Fitting a nanobody to the UPF0250 protein DZK25_07950

How does a binder hold a surface where oily and charged side chains sit side by side? That is the problem posed by this site on the UPF0250 protein DZK25_07950 from Wenzhouxiangellaceae. Across helix, loop and strand, leucines, a valine and a proline mingle with acidic residues and an arginine. Covering nonpolar groups is generally favorable, but taking water from a charge is costly unless it finds a partner.

The target, possibly one domain of the protein, is: MAEEQHSPLEFPCRWPVKAMVTAGEDSLREVLGVIARHAELPEDRDVRIRPSRHGRYESITVVVEAQSRRHLEIIYTEMRALDVVKMTL

The starting binder, a 116-residue nanobody, is: QVQLQESGGGLVQPGGSLRLSCAASGDISRLLLAGWYRQSPGKQRELVATIYWNGRTYHVYSVKGRFTISRENAKNAWYLQMNSLKPEDTGVYYCHAEDKGGRDSWGQGTQVTVSS

Predicted complex (target, then binder):
């Protein structure tokens, strides 16, 4: 998770949570489950899925209404704990 | 958890159509997703189709183009339209829901039999 030292985040804000996952429906379900436990369900336009160059992975981006730095930290921690998640951004 | 009840199963000839309905006891706007599973004798329950809160759908390859999941939030219900039915579609069909907290709900199942 990136932080800007000279332009601190003001909350609430919209934040693009991005994860690189094993391609497949199970990965989407698990990522959306983490988001749903900690944030309002996003609108359809706030969920984007793009396959990787070789198709084994895909990136999932979910724009969330982040309430605080702690809120984002919880989301990223649970995301990284998923076996299907290879990295977060 | 919501209570779920399927209807619309029955006996149909190959090539025929059926429409399954799942009625939910509570407000389905709280669900992350809703879907359908099926179980043939001697096999494990398998996913058939899913519809997410935002309307995104997923259908397993074996039913793609023949089955369509849909939802009516105002009626707290979702459906499976099954066209071009084949004998291998025979089984017990269960509706399924997962709420925002990760809790699953299952219906009791409805029998679909595709036979000559």
């Amino acid at each position: 998770m990136a932080e800007e030292q000279h332009s601190p985040l003001e909350f609430p804000c919209r934040w693009p949570v991005k994860a690189m996952v094993t391609a497949g429906e199970d990965s989407l379900r698990e990522v959306l489950g983490v988001i749903a436990r900690h944030a309002e369900l996003p609108e359809d336009r706030d969920v984007r899925i793009r396959p990787s160059r070789h198709g084994r992975y895909e990136s999932i981006t979910v724009v969330v209404e982040a309430q605080s730095r702690r809120h984002l930290e919880i989301i990223y921690t649970e995301m990284r704990a998923l076996d299907v998640v290879k990295m977060t951004l | 958890q919501v209570q779920l009840q399927e209807s619309g199963g029955g006996l149909v000839q190959p090539g025929g159509s059926l429409r399954l309905s799942c009625a939910a006891s509570g407000d389905i706007s709280r669900l992350l997703l809703a879907g359908w599973y099926r179980q043939s004798p001697g096999k494990q329950r398998e996913l058939v189709a899913t519809i997410y809160w935002n309307g995104r759908t997923y259908h397993v390859y074996s039913v793609k183009g023949r089955f369509t999941i849909s939802r009516e939030n105002a009626k707290n219900a979702w459906y499976l339209q099954m066209n071009s039915l084949k004998p291998e579609d025979t089984g017990v069909y269960y509706c399924h829901a997962e709420d925002k907290g990760g809790r699953d709900s299952w219906g009791q199942g409805t029998q679909v039999t595709v036979s000559s």

All structures and outcomes here are computed, not measured. Numbering runs sequentially along each chain, without an antibody scheme. Each variant is made from and compared with the working design, the best so far. At first this is the starting nanobody, which has no reliable predicted placement on the target.

What is the effect, of W to Y at position 53, in the binder's CDR2, where no contacts can yet be assigned? Positive: predicted binding improves greatly, and this becomes the working design. The new tyrosine rests against target L41 and P42 and hydrogen-bonds to the P42 backbone. Its ring probably covers the nonpolar part of this loop while its hydroxyl fixes the position.

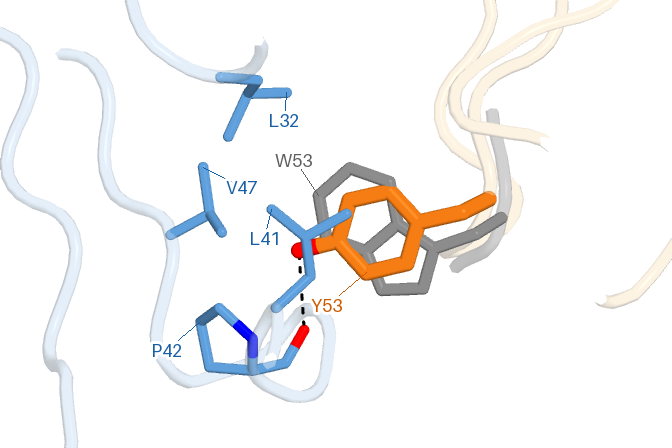
W to Y at position 53 beside target L32, L41, P42 and V47, with the old side chain gray, the new one orange and target residues blue. Dashes in these pictures mark polar contacts in a single prediction; only those that persist from model to model count as bonds in the text.

Would you keep or drop a variant with Y to H at positions 52 and 58 and K to F at position 100? Binder Y52 hydrogen-bonds to target E25 and the R29 backbone and lies against L28, R29 and L32. Binder Y58 touches target E25, and K100, in CDR3, touches target A36 and L41. Drop it; predicted binding suffers badly and the placement becomes uncertain. Smaller, more polar rings may cover the helix poorly, but no single replacement can be blamed.

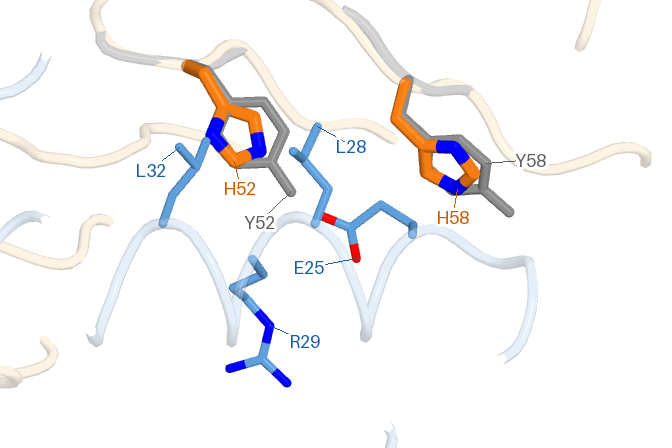
Y to H at positions 52 and 58, overlaid on the earlier pose, with target E25, L28, R29 and L32.

What do L to F at position 33 and Y to F at position 53 do to affinity? Binder L33, in CDR1, leans on target R29, while Y53 holds the target's L41 and P42. They lower predicted affinity sharply, leaving no dependable pose. Added bulk at 33 or the missing hydroxyl at 53 could be responsible.

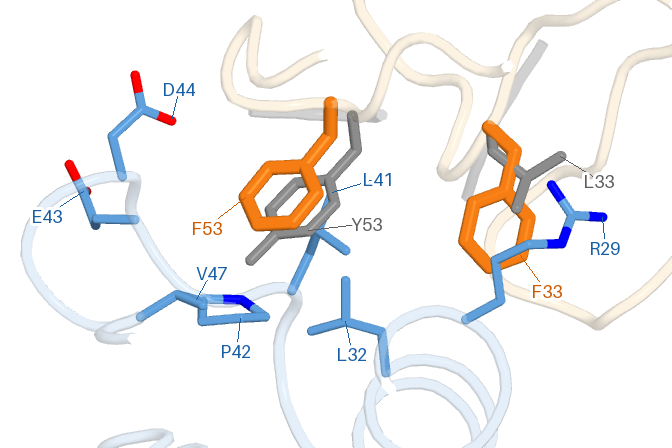
L to F at position 33 and Y to F at position 53, with target R29, L32, V47 and the loop from L41 to D44.

Can you order Y to W at position 58, where the binder's tyrosine touches target E25, without worrying about losing binding? No, binding is predicted to drop. Tryptophan touches the same glutamate and finds no further partner, so the contacts do not explain the loss.

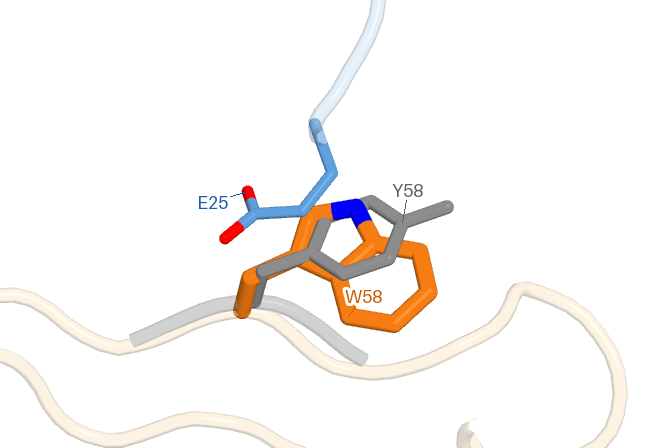
Y to W at position 58 beside target E25.

What is the effect of Y to F at position 53 alone, at the binder's contact with target L41 and the P42 backbone? Strongly negative in the prediction, with no trustworthy placement. Only a hydroxyl has gone, which suggests that the hydrogen bond to P42 is important. This replacement could by itself account for the loss seen when it accompanied F33.

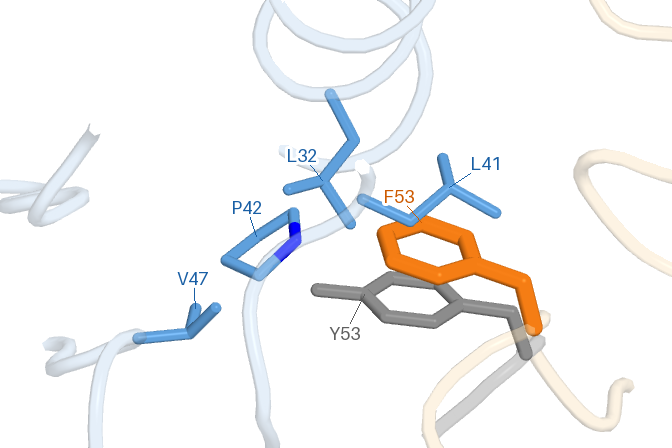
Y to F at position 53 among target L32, L41, P42 and V47.

Would you keep or drop N to L at position 54, where the binder's asparagine touches and hydrogen-bonds to target D44? Drop it; modelled binding is much worse and the pose is unresolved. Leucine cannot replace the hydrogen bond, and its branched shape may fit awkwardly beside the aspartate.

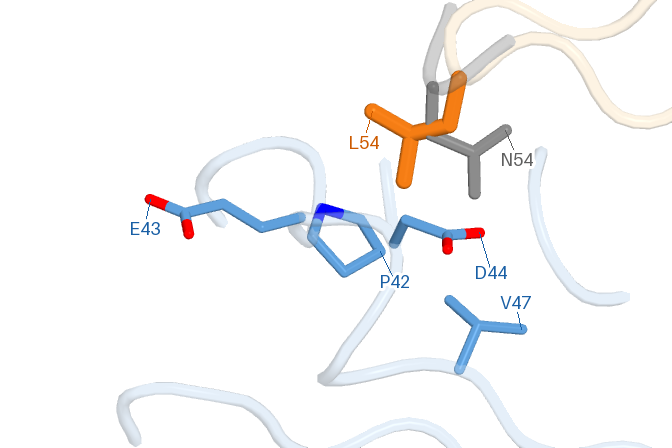
N to L at position 54 near target P42, E43, D44 and V47.

What happens to affinity with Y to W at position 53, E to L at position 98 and R to K at position 103? Binder Y53 holds the target's P42 loop, E98 forms a salt bridge with target R29, and R103 has no lasting contact. Predicted affinity falls. W53 keeps the backbone hydrogen bond and touches target L32, L41, P42 and V47, while L98 and K103 make no stable contact. The lost salt bridge may contribute, as may the tryptophan, which the starting design also carried.

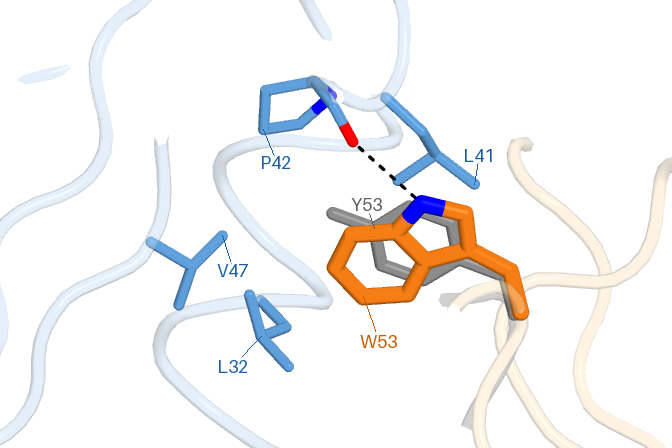
Y to W at position 53 among target L32, L41, P42 and V47.

Can you safely order Y to L at position 52, where the binder's ring spans target L28, R29 and L32 and hydrogen-bonds to E25 and the R29 backbone? No, binding is expected to drop steeply, and no pose is convincing. Leucine is oily enough, but probably lacks the broad, flat face needed to cover this helix.

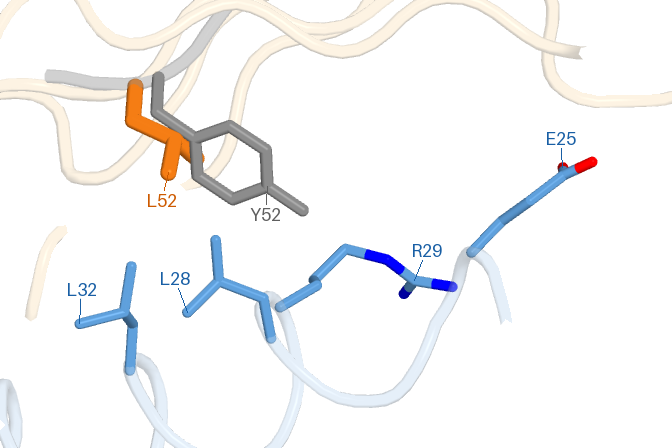
Y to L at position 52 against target E25, L28, R29 and L32.

What is the effect of Y to G at position 52, the same binder ring on the target's helix? Negative, by a wide predicted margin, and the placement is again uncertain. Glycine removes the side chain altogether, probably leaving a gap over target L28 and L32 and loosening CDR2.

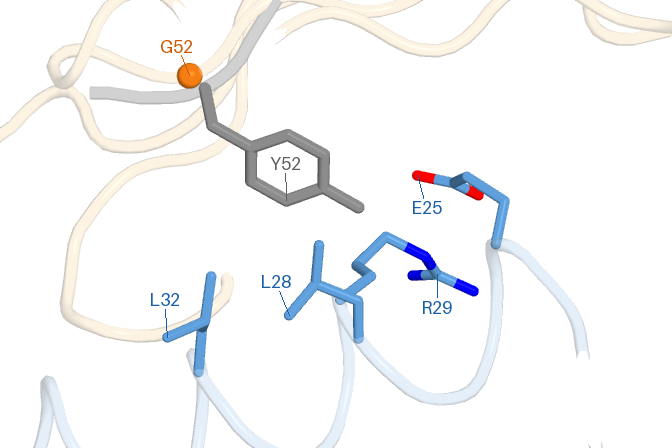
Y to G at position 52, overlaid on the earlier pose, with target E25, L28, R29 and L32.

Would you keep or drop Y to L at position 52, Y to H at position 53 and E to L at position 98? These binder residues hold the target's helix, P42 backbone and R29 charge, respectively. Drop it; computed binding is far poorer, with no settled pose. Leucine at 52 was enough for such a result alone, so little can be learned about the other replacements.

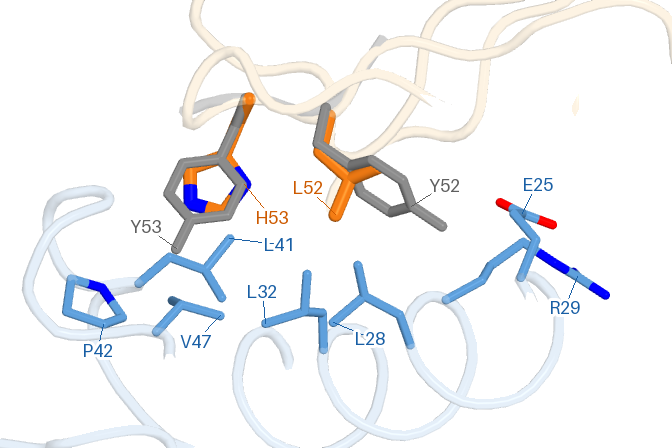
Y to L at position 52 and Y to H at position 53, overlaid on the earlier pose, with target E25, L28, R29, L32, L41, P42 and V47.

What do L to Y at position 33 and R to N at position 56 do to affinity? Binder L33 touches target R29, and R56 forms a salt bridge with target D44 and a hydrogen bond to the V47 backbone. They lower predicted affinity greatly, and the nanobody cannot be placed reliably. Asparagine lacks arginine's reach and charge, and a ring at 33 may crowd the helix; either could be the cause.

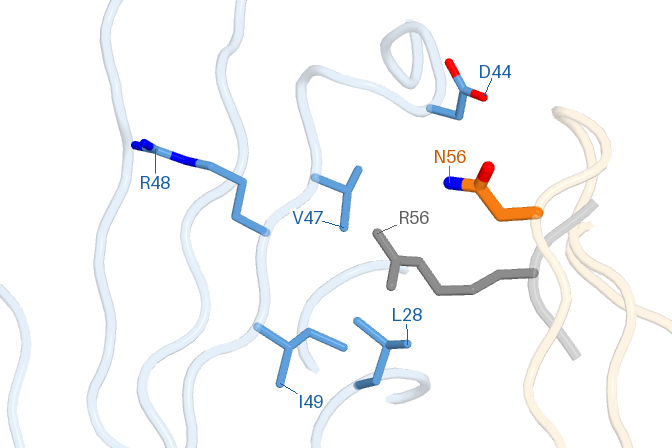
R to N at position 56 near target L28, D44, V47, R48 and I49.

Can you order N to M at position 54, the binder's hydrogen-bond partner for target D44, without losing binding? Yes, binding is predicted to improve, and M54 joins the working design. Methionine touches target D44 and V47, and binder R56 now also lies against V47. The asparagine's hydrogen bond thus appears dispensable. Since leucine fared so poorly, the gain probably depends on a slender, flexible chain reaching the valine, and not on oiliness alone.

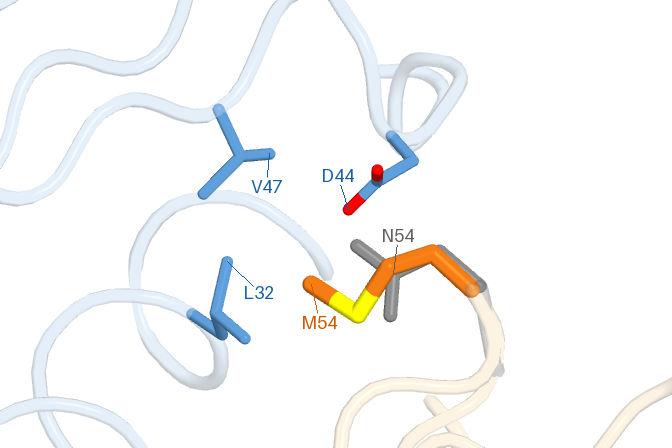
N to M at position 54 near target L32, D44 and V47.

What is the joint effect of Y to F at position 52 and G to Q at position 101? Binder Y52 now touches target E25, L28, R29 and L32 and hydrogen-bonds to E25, including its backbone; G101 has no persistent contact. Positive, in the prediction, and both replacements carry forward. F52 touches the same residues without hydrogen bonds, Q101 finds no regular partner, and binder R56 leaves target V47. The ring seems to matter more than the hydroxyl at 52, though the gain cannot be assigned to either replacement.

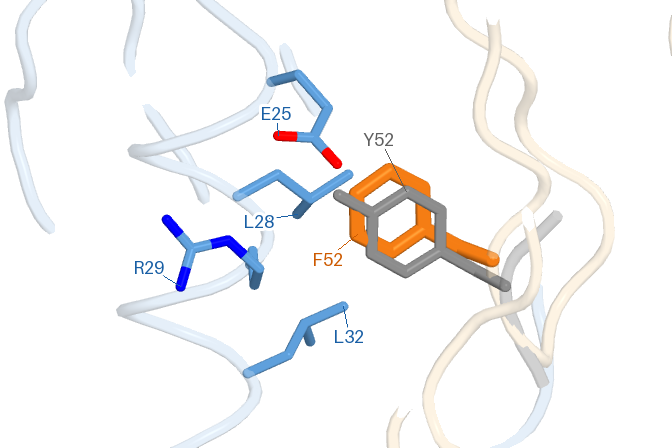
Y to F at position 52 against target E25, L28, R29 and L32.

Would you keep or drop R to K at position 56 with Y to H at position 58? By now binder R56 only grazes target I49, while Y58 still touches target E25. Drop it; predicted binding suffers greatly. Yet K56 forms a salt bridge with target D44 and rests on I49, and H58 still meets E25. These contacts do not account for the loss.

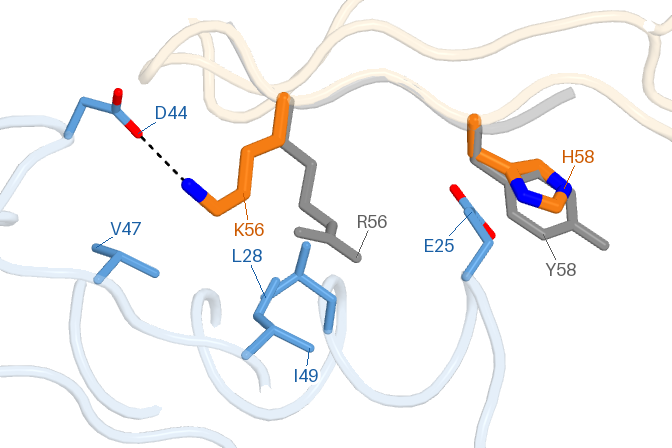
R to K at position 56 and Y to H at position 58, with target E25, L28, D44, V47 and I49.

What does G to R at position 102, a CDR3 residue with no regular target contact, do to affinity? It leaves predicted affinity about unchanged, and the working design stays as it is. The arginine forms a salt bridge with target E30, and binder R56 gains contact with target L28. The new charge also sits near target R37, so repulsion may offset the attraction.

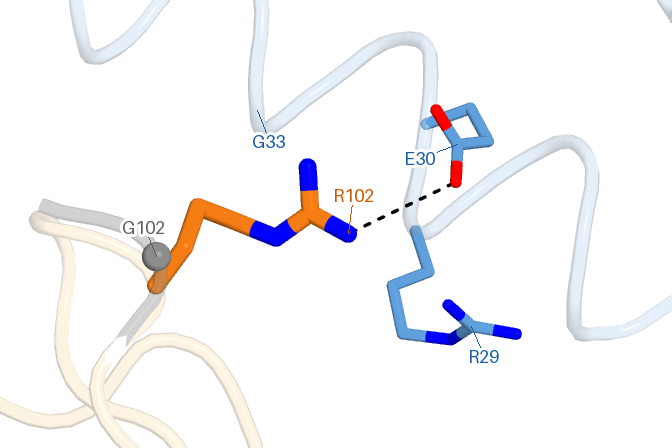
G to R at position 102 near target R29, E30 and G33.

Can you order R to K at position 56, Y to W at position 58 and G to R at position 102 together without losing binding? Binder R56 brushes target I49, Y58 touches target E25, and G102 has no steady partner. Yes, modelled binding improves, and all three enter the working design. K56 pairs with target D44, hydrogen-bonds to the V47 backbone and lies along V47 and I49. W58 touches target E25, and R102 pairs with target E30 without the close approach to R37. None of these helped in its earlier setting, so the benefit seems to depend on their combination or on the surrounding sequence.

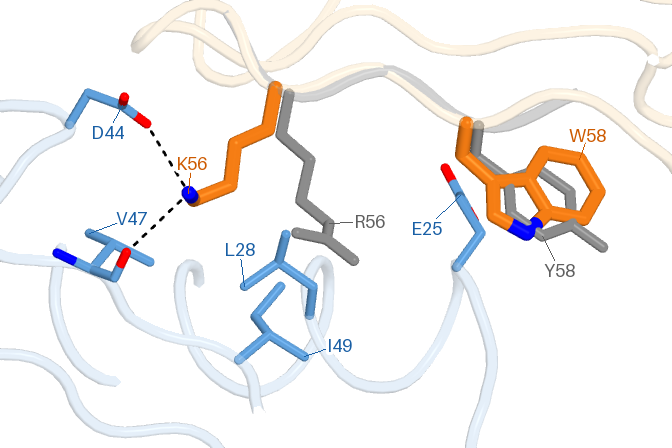
R to K at position 56 and Y to W at position 58, with target E25, L28, D44, V47 and I49.

What is the effect of E to G at position 98, the binder's salt-bridge partner for target R29? Negative: predicted binding weakens. Glycine hardly reaches R29. Binder D104 takes over the salt bridge and K100 gains contact with target A36, but this apparently does not compensate. Together with the earlier L98 variant, this suggests that the glutamate is worth keeping.

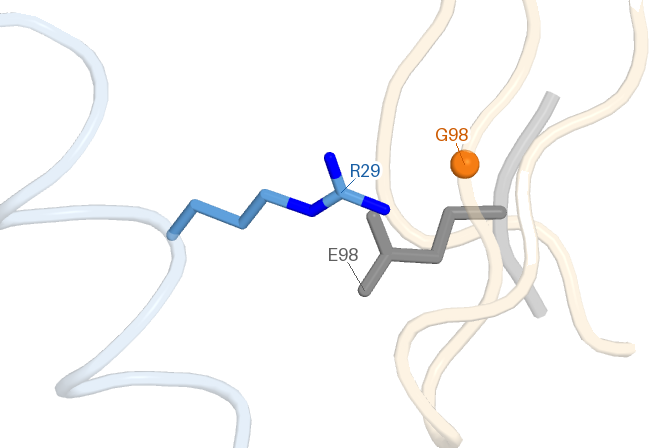
E to G at position 98 beside target R29.

Would you keep or drop F to Y at position 52 with W to Y at position 58? Binder F52 covers target E25, L28, R29 and L32, and W58 touches E25. Drop it; computed binding declines. Y52 hydrogen-bonds to the target's R29 backbone but leaves E25, while Y58 touches target G24 and E25 and hydrogen-bonds to the G24 backbone. Binder T50 loses its contact and hydrogen bond with target E25, and M54 loses contact with target L32. The new hydrogen bonds may not repay what is lost around them.

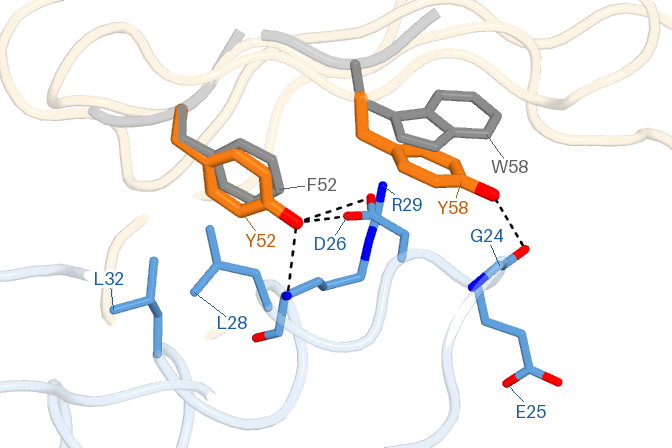
F to Y at position 52 and W to Y at position 58, with target G24, E25, D26, L28, R29 and L32.

What do L to I at position 33, Y to E at position 53 and R to S at position 102 do to affinity? Binder L33 touches target R29, Y53 covers target L32, L41 and P42 and hydrogen-bonds to the P42 backbone, and R102 pairs with target E30. They lower predicted affinity severely, leaving no credible pose. Glutamate at 53 is a plausible cause, since it puts a charge on an oily patch and cannot normally donate a hydrogen bond, but it is not tested alone.

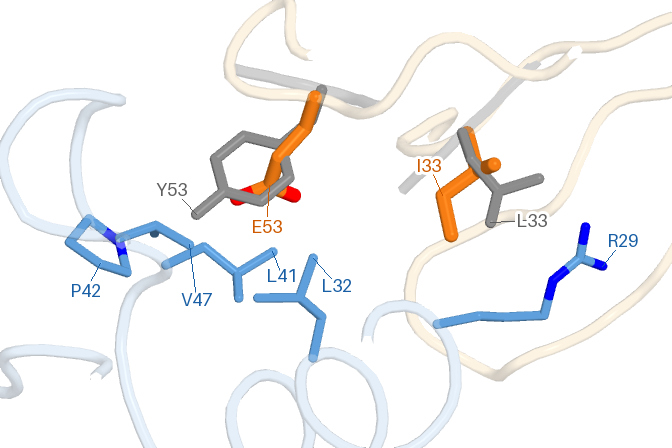
Y to E at position 53 and L to I at position 33, overlaid on the earlier pose, with target R29, L32, L41, P42 and V47.

The best design overall is the variant that adds K56, W58 and R102 to the earlier F52, Y53, M54 and Q101. It is predicted to bind far better than the start, with a confidently modelled interface.

Its sequence is: QVQLQESGGGLVQPGGSLRLSCAASGDISRLLLAGWYRQSPGKQRELVATIFYMGKTWHVYSVKGRFTISRENAKNAWYLQMNSLKPEDTGVYYCHAEDKQRRDSWGQGTQVTVSS

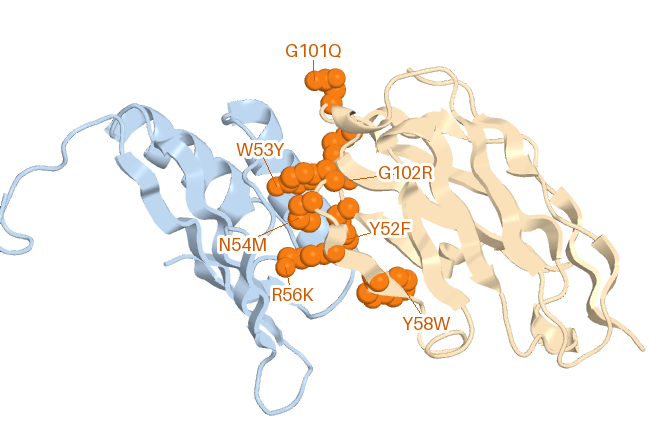
The final complex, with the target pale blue, the binder pale orange and side chains that differ from the start as orange spheres.

What, then, does this target want? The predictions favor an interface carried by the binder's CDR2. Position 52 needs an aromatic ring over target L28, R29 and L32, with phenylalanine in the best design. Position 53 favors tyrosine, covering target L41 and P42 and hydrogen-bonding to the P42 backbone. Position 54 suits a flexible methionine reaching target V47.

Around this center, the predictions favor complementary charges: binder E98 against target R29 and, within the final combination, K56 against target D44 and R102 against target E30. Binder T50, framework L47 and W58 surround target E25, although tryptophan at 58 is favored only alongside other replacements. Binder L32 and L33 meet target L32 and R29, respectively, and binder K100 meets target L41.

The predictions argue against leucine or glycine at binder position 52, phenylalanine at 53, leucine at 54 and loss of the acid at 98. Histidine at 58 and replacements at 33 appear only in poorly performing combinations, so they warrant caution. An extra salt bridge or hydrogen bond does not by itself promise better predicted binding here.